Our target is a DNA-binding transcriptional regulator of the HxlR family, from Chitinophaga.

Target sequence: MQTYERKTPEDLDCGVTVFMKVLGAKWKPCIVDLINRGYKRPSEIHKQLIAATPRVVDMQLKELESYGIVCKKVHKGFPLHVDYSLTDMGKSLLPVIVSMDQWGAAYSGKVKKVSSGRQAASCMVSTTE

Starting binder sequence: MSEEEAESLAAILMGFFYAQANGPEGYRFSIEMLEEMEKKRTSERARQLLRDGIRMLRRMLENQ

A model of the two together, with the target as the first chain:
């Protein structure tokens, strides 16, 4: 799946373009939602996103970190592990996540079921590949 | 962020994903849905977000 940056004309200069750079990749909305619900370790997130390869999820986690949406904490010890949490900027996106769920439920009949996925029943993540 | 603004951004994002999955007809469908939503917004800021999203999708459709 191509990312938003490769599909967006460079001459668009508006807040929507900035928003799409931050959240406009297939798994990012669901990653934000999962971290908000307490799935903090990459392995926990990978288990919830069965349609995504771990490599793609990790890339999108890194992008979210680079934009300041999530914060990574490395816990020294044996074994070494990493936890992610939402920053204040990341939490500000949660109303958008809620609205995506509501939008899917409200418009599922008009969207045409172009895949056998669960567009109306879950985050758009599993049905947009 | 107001409720209408959040709804508008969510619709733009979902419309983009739908369009990518379904080619030119997906773009046309997503644009139509955003245009319908714009007519129902009461906030000028939410309407402007939707207009910007529609413009983005139209430009992307041109590049198909």
């Amino acid at each position: 799946m191509q990312t938003y940056e490769r599909k967006t004309p460079e001459d668009l200069d508006c807040g929507v373009t900035v928003f799409m750079k931050v959240l406009g990749a297939k798994w990012k909305p669901c990653i934000v939602d999962l971290i908000n619900r307490g799935y903090k370790r990459p392995s926990e997130i990978h288990k919830q996103l069965i349609a995504a390869t771990p490599r793609v999820v990790d890339m999108q986690l890194k992008e979210l970190e680079s934009y300041g949406i999530v914060c990574k904490k490395v816990h020294k010890g044996f074994p070494l592990h990493v936890d992610y949490s939402l920053t204040d900027m990341g939490k500000s996106l949660l109303p958008v996540i809620v609205s995506m769920d509501q939008w899917g439920a409200a418009y599922s009949g008009k969207v045409k079921k172009v895949s056998s996925g669960r567009q109306a029943a879950s985050c758009m993540v599993s049905t947009t590949e | 962020m107001s409720e209408e603004e959040a709804e508008s951004l969510a619709a733009i994002l979902m419309g983009f994903f739908y369009a990518q999955a379904n080619g030119p007809e997906g773009y046309r469908f997503s644009i139509e849905m955003l245009e319908e939503m714009e007519k129902k917004r009461t906030s000028e800021r939410a309407r402007q977000l939707l207009r910007d999203g529609i413009r983005m999708l139209r430009r992307m459709l041109e590049n198909q």

Every structure and outcome we discuss is a computed prediction rather than a measurement.

## Mutant 1: L13M and Q20H

L13M with Q20H renders the binder far less potent in the prediction. In the starting design, our baseline, helix 1 sets L13 against the target's hydrophobic F19, L23, M20 and M100, while Q20 hydrogen-bonds to the target's Q2 backbone. The mutant finds no reliable pose, and either change could be responsible.

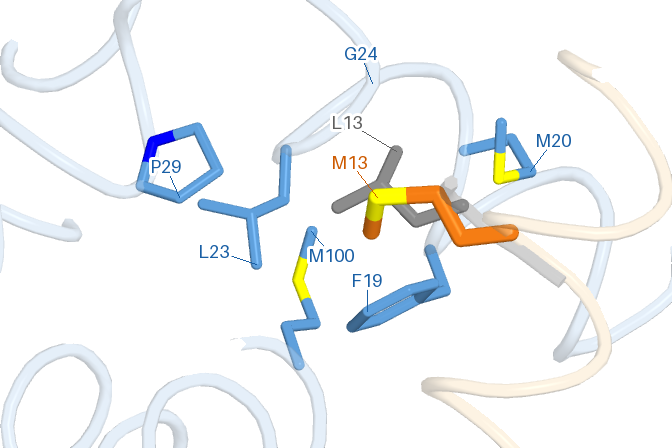
L13M, with the old side chain gray, the new one orange, and target residues including F19, L23 and M100 blue. In every panel, a dashed line is a polar contact in that particular model; the text goes by what most predictions agree on, which may be fewer bonds.

## Mutant 2: E7R and F16E

If the binder takes on E7R and F16E, its predicted engagement is impaired. Position 7 grazes the target's S99 either way. Binder F16 rests on target Y4 and M20, but glutamate keeps only M20. A charge probably suits that greasy surface poorly.

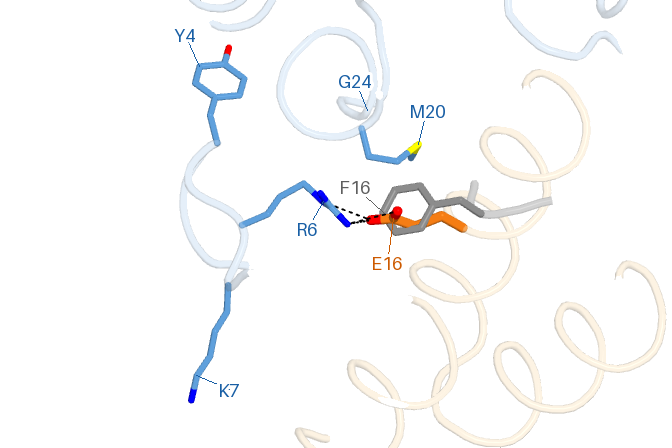
F16E beside target Y4, M20 and G24.

## Mutant 3: A6N

Against the baseline, A6N loses on predicted affinity. The alanine nestles against target P95 and V96, whereas asparagine holds only P95. Binder M1 also leaves V96, although F16 gains target G24. A larger, polar side chain seems to fit badly here.

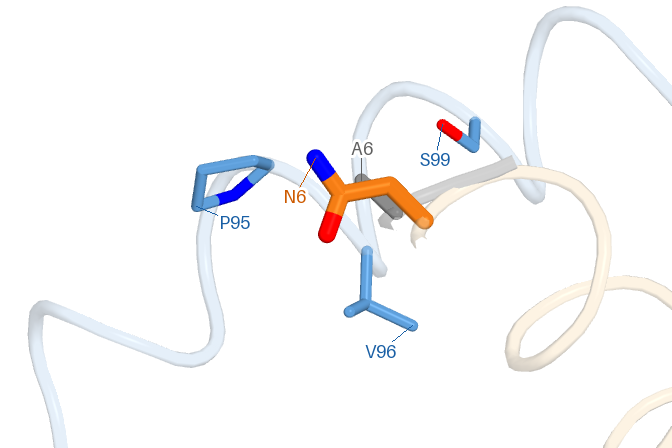
A6N beside target P95, V96 and S99.

## Mutant 4: E7K, L13A, M14F and F17A

These mutations render the binder far less potent in the model, with no dependable pose. In the baseline, M14 lies on target M100 and W103, and F17 covers target G24, A25 and K26. Trimming both L13 and F17 to alanine plausibly removes too much hydrophobic surface.

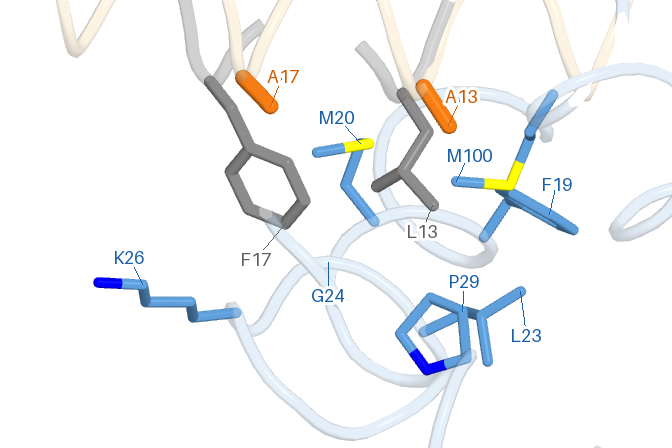
L13A and F17A near target F19, M20, L23 and K26.

## Mutant 5: A21E

With A21E, predicted engagement is enhanced. This helix 1 alanine has no stable partner, while glutamate just reaches the target's K26. Opposite charges may help, though the contact is faint. We carry A21E into the baseline.

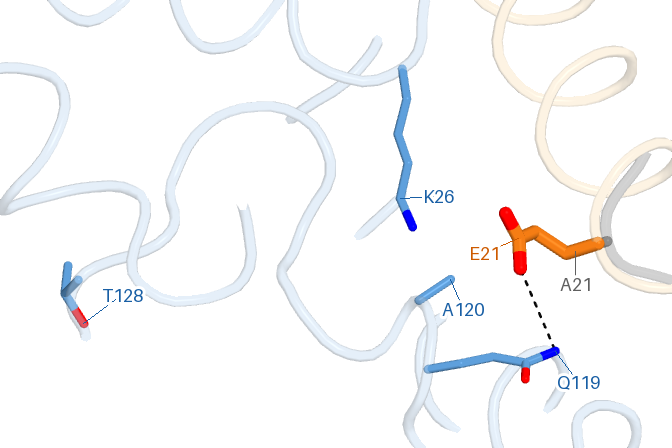
A21E near target K26.

## Mutant 6: L9V and Q20E

The L9V, Q20E variant loses heavily on predicted affinity. Valine still meets target F19 and V96, but position 20 gives up its light touch on target Q2 and T3. The pose shifts: binder L13 leaves F19, M1 picks it up, and M56 reaches target V16. Perhaps the shorter valine seats the helix differently.

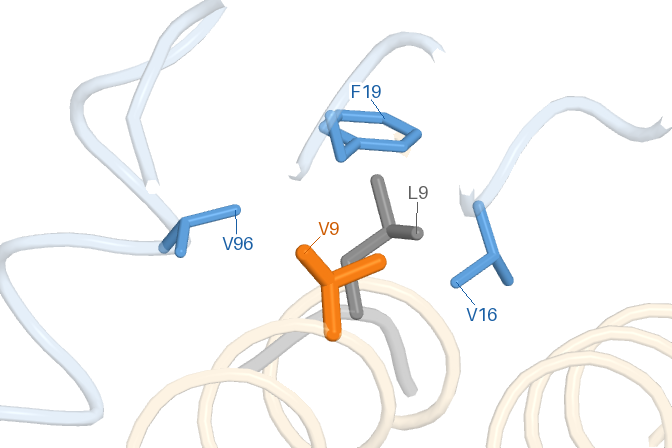
L9V beside target V16, F19 and V96.

## Mutant 7: L13N and M60W

L13N with M60W renders the binder much less potent in the prediction, and no convincing pose emerges. Binder M60, on helix 3, only brushes target R6. I suspect L13N more, since it offers a polar amide to a hydrophobic patch.

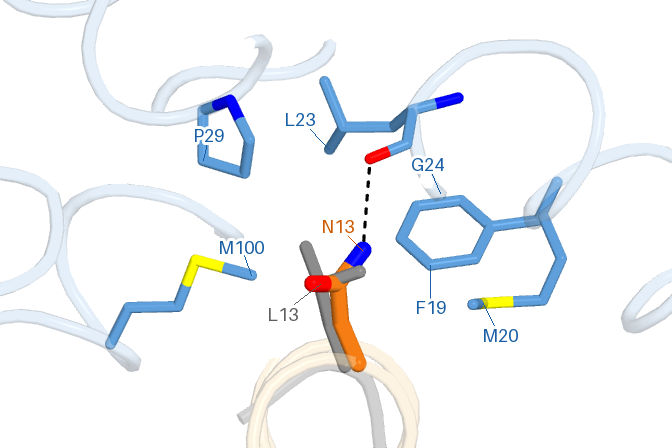
L13N among target F19, M20, L23 and M100.

## Mutant 8: E7Y, L13F, N22Y and R59D

If the binder takes on this set, its predicted engagement is severely impaired, with no trustworthy pose. E7 and N22 make only glancing contacts in the baseline. L13F puts a ring into the hydrophobic patch, and R59D reverses the charge that pairs with target D11. We cannot separate their effects.

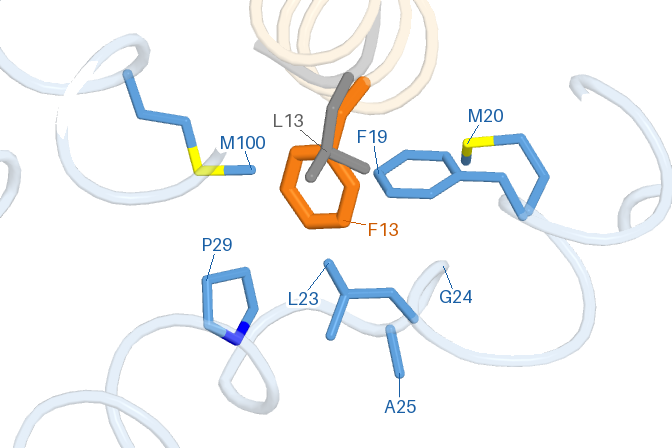
L13F among target F19, M20, L23 and M100.

## Mutant 9: F16Y, E32R, M37L and R59Y

This variant wins on predicted affinity. Position 16 stays on target M20, and the helix 2 positions 32 and 37 have no consistent target contact before or after. Position 59 trades its salt bridge with target D11 for packing against T8 and L12. That exchange may help, but credit belongs to the set, and all four mutations join the baseline.

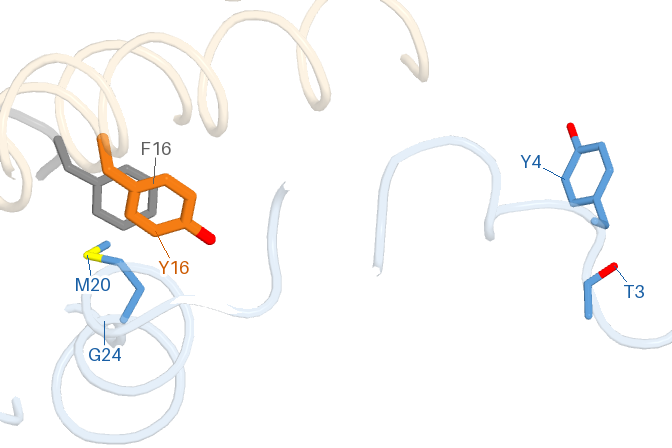
F16Y beside target Y4, M20 and G24.

## Mutant 10: R55K and Y59K

R55K with Y59K renders the binder less potent in the model. Binder R55 forms a salt bridge with target D11 and hydrogen-bonds to its backbone, and lysine does neither. K59 pairs with target E10 but abandons T8 and L12. The new charge pair apparently cannot cover these losses.

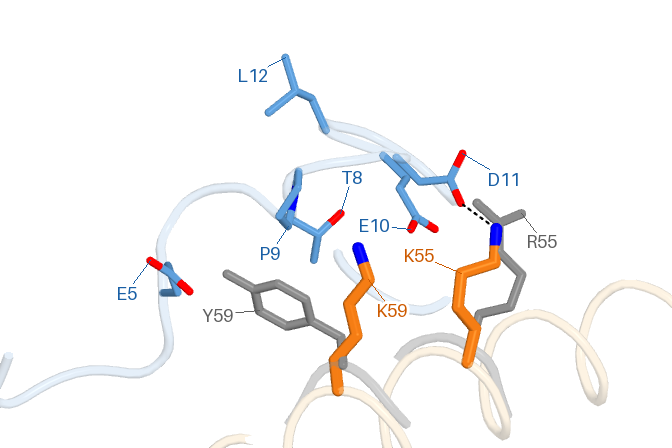
Y59K and R55K near target T8, E10, D11 and L12.

## Mutant 11: E7D and F29E

With E7D and F29E, predicted engagement is enhanced. Where E7 merely grazes target S99, the shorter aspartate hydrogen-bonds to S99 and W103. Binder A11 and M33 also gain packing on W103, and A10 on target M100. Position 29 stays clear of the target, so D7 is the likelier contributor, though it is not tested alone. We keep both.

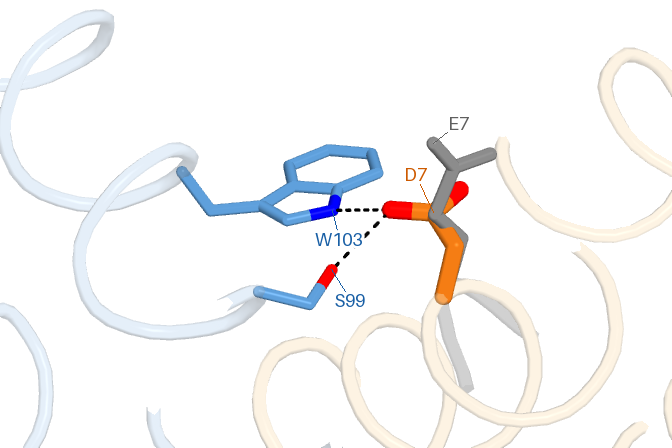
E7D beside target S99 and W103.

## Mutant 12: A6V, L9Q, I12V and F17Y

This variant loses badly on predicted affinity and lacks a credible pose. All four sites pack against the target in the baseline, including I12 on target V16, and F17, which now extends to P29. Adding polarity at 9 and 17 while resizing 6 and 12 may disrupt this whole face.

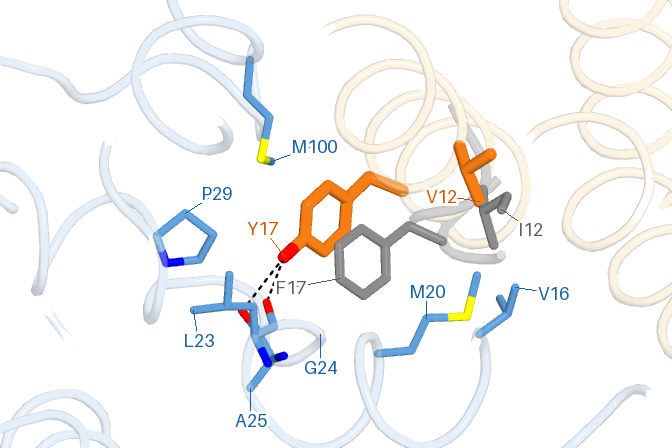
F17Y and I12V near target V16, G24, A25 and P29.

## Mutant 13: L9Y and L13E

L9Y with L13E renders the binder far less potent in the prediction. It adopts a different pose, with Y9 on target L80, and E13 forming a salt bridge to target R41 and hydrogen bonds to S43. The original hydrophobic patch probably rejects the charge, and the new contacts appear a poor substitute.

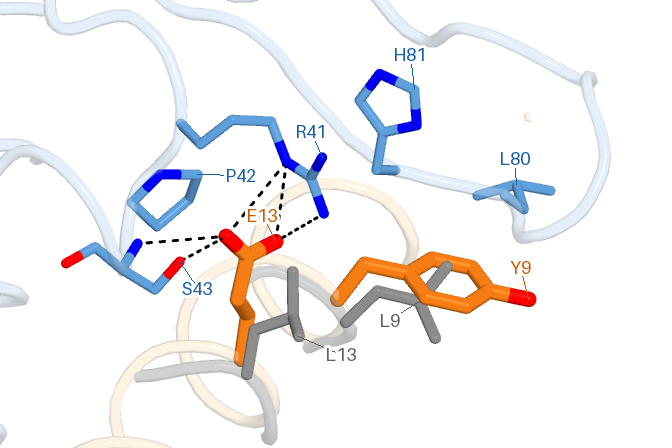
L13E and L9Y near target R41, S43 and L80, with the old binder laid onto the new pose.

## Mutant 14: A10V, M14L, Y16Q and N63S

If the binder takes on these mutations, its predicted engagement is badly impaired, and its pose becomes uncertain. Branched side chains may crowd A10's place on target S99 and M100, or M14's on M100 and W103. Y16Q also removes the ring on target M20, while N63 has no regular contact to lose.

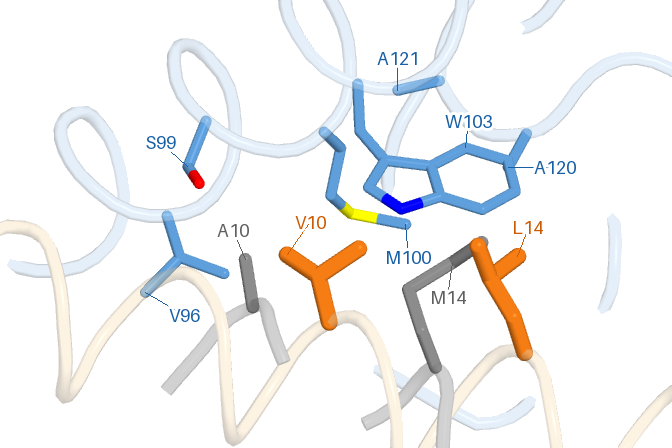
A10V and M14L beside target S99, M100 and W103.

## Mutant 15: E21A and Y59R

Restoring these two starting residues loses on predicted affinity. Alanine no longer reaches target K26, and R59 only skims target L12, although binder R55 now packs there. This fits the earlier gains, without telling us which position matters more.

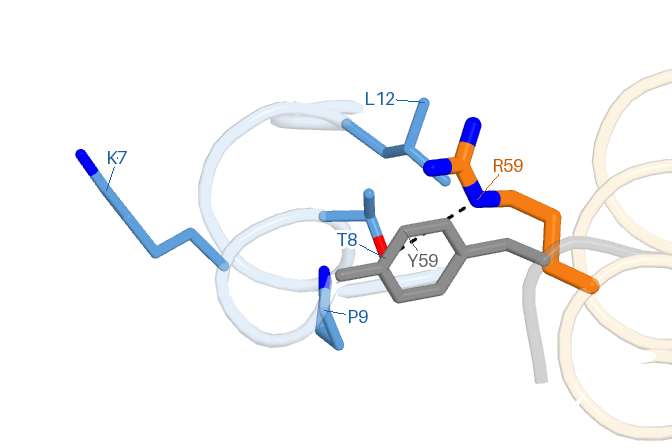
Y59R near target T8 and L12.

## Mutant 16: A6M and Y59L

A6M with Y59L renders the binder much less potent in the model. Methionine keeps target P95 and V96, but binder M1 loses V96, as it does with A6N, suggesting that bulk at 6 displaces it. L59 lets go of target L12, and Y16 gaining target G24 does not appear to compensate.

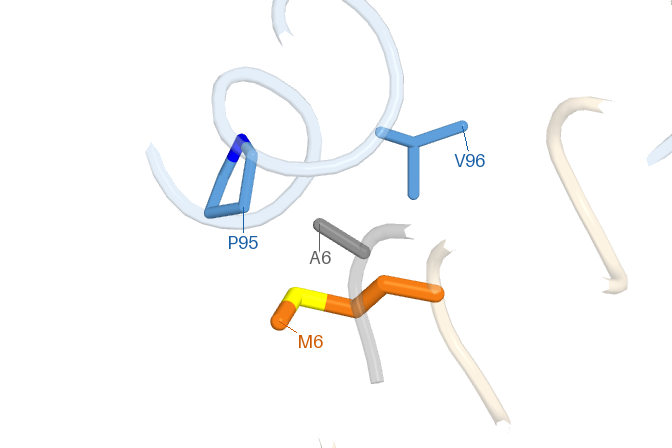
A6M beside target P95 and V96.

## Mutant 17: L49K

With L49K, predicted engagement is impaired. On helix 3, lysine packs against target V16, which leucine hardly reaches, but binder Y59 loses target L12. That loss, or a charge beside a hydrophobic residue, may explain the result.

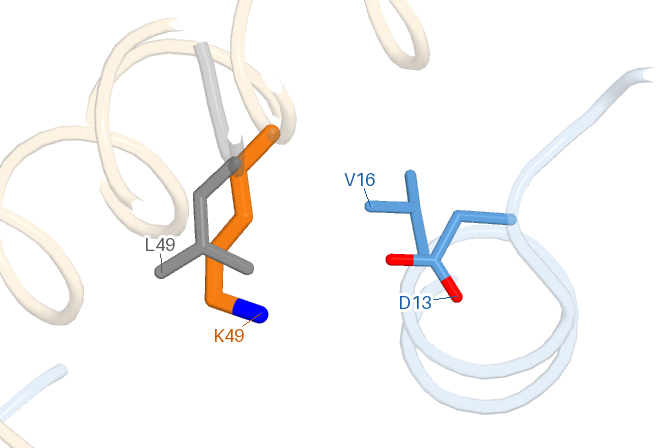
L49K near target D13 and V16.

## Mutant 18: A6N, L9W, M14F and M33T

This variant loses by a wide margin on predicted affinity. W9 adds target G15 and V16, and F14 adds target G104 and Y107. However, N6 loosens from target P95 and V96, binder M1 leaves V96, and T33 swaps target W103 for Y107. A6N is already unfavorable alone, but the contacts do not explain so large a drop.

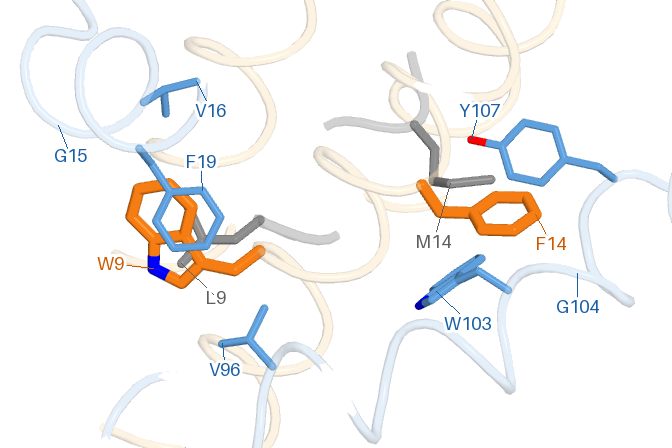
M14F and L9W near target V16, F19, W103 and Y107.

## Mutant 19: L13F

L13F alone renders the binder far less potent in the prediction. The ring keeps target M20, L23 and M100, but leaves F19 and reaches G24 and P29, while binder F17 loses P29. Hydrophobicity seems insufficient here without leucine's shape. The baseline stands.

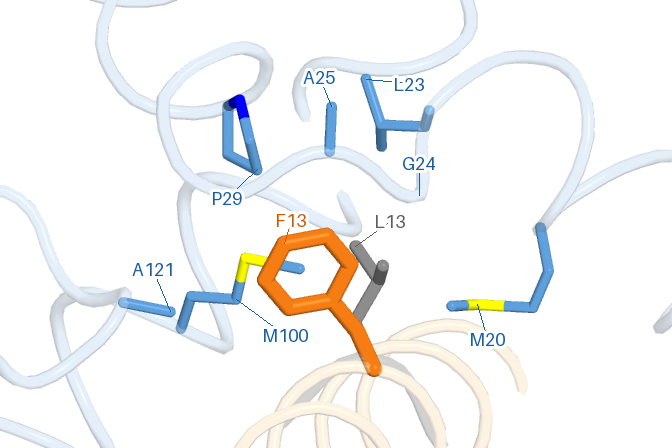
L13F among target M20, L23, G24, P29 and M100.

## What this target wants

Our best design carries E7D, F16Y, A21E, F29E, E32R, M37L and R59Y. It has a confidently modelled interface and is predicted to bind far better than the start.

Final binder sequence: MSEEEADSLAAILMGYFYAQENGPEGYRESIRMLEELEKKRTSERARQLLRDGIRMLRYMLENQ

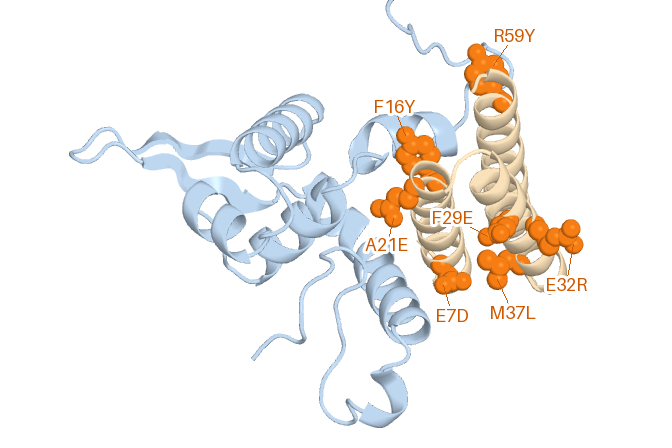
The final complex, with the target pale blue, the binder pale orange, and side chains that differ from the start as orange spheres.

The predictions favor a largely hydrophobic face on binder helix 1, centered on leucine at 13 against target F19, M20, L23 and M100. Every mutant that replaces this leucine fares far worse. Around it, they favor small alanines at 6 and 10, aliphatic L9 and I12, flexible M14, and aromatic rings at 16 and 17, though most of these are tested only in combination.

Polar groups are favored at the edges: aspartate at 7 for target S99 and W103, and glutamate at 21 near target K26. From helix 2, M33 and L37 pack on target W103. From helix 3, D52 meets target C14 and V16, M56 meets M20, and Y59 meets L12.

The predictions argue against bulk at binder position 6, a ring at 13, lysine at 49, and charged or polar substitutions in the hydrophobic center. Extra contacts alone do not promise better predicted binding.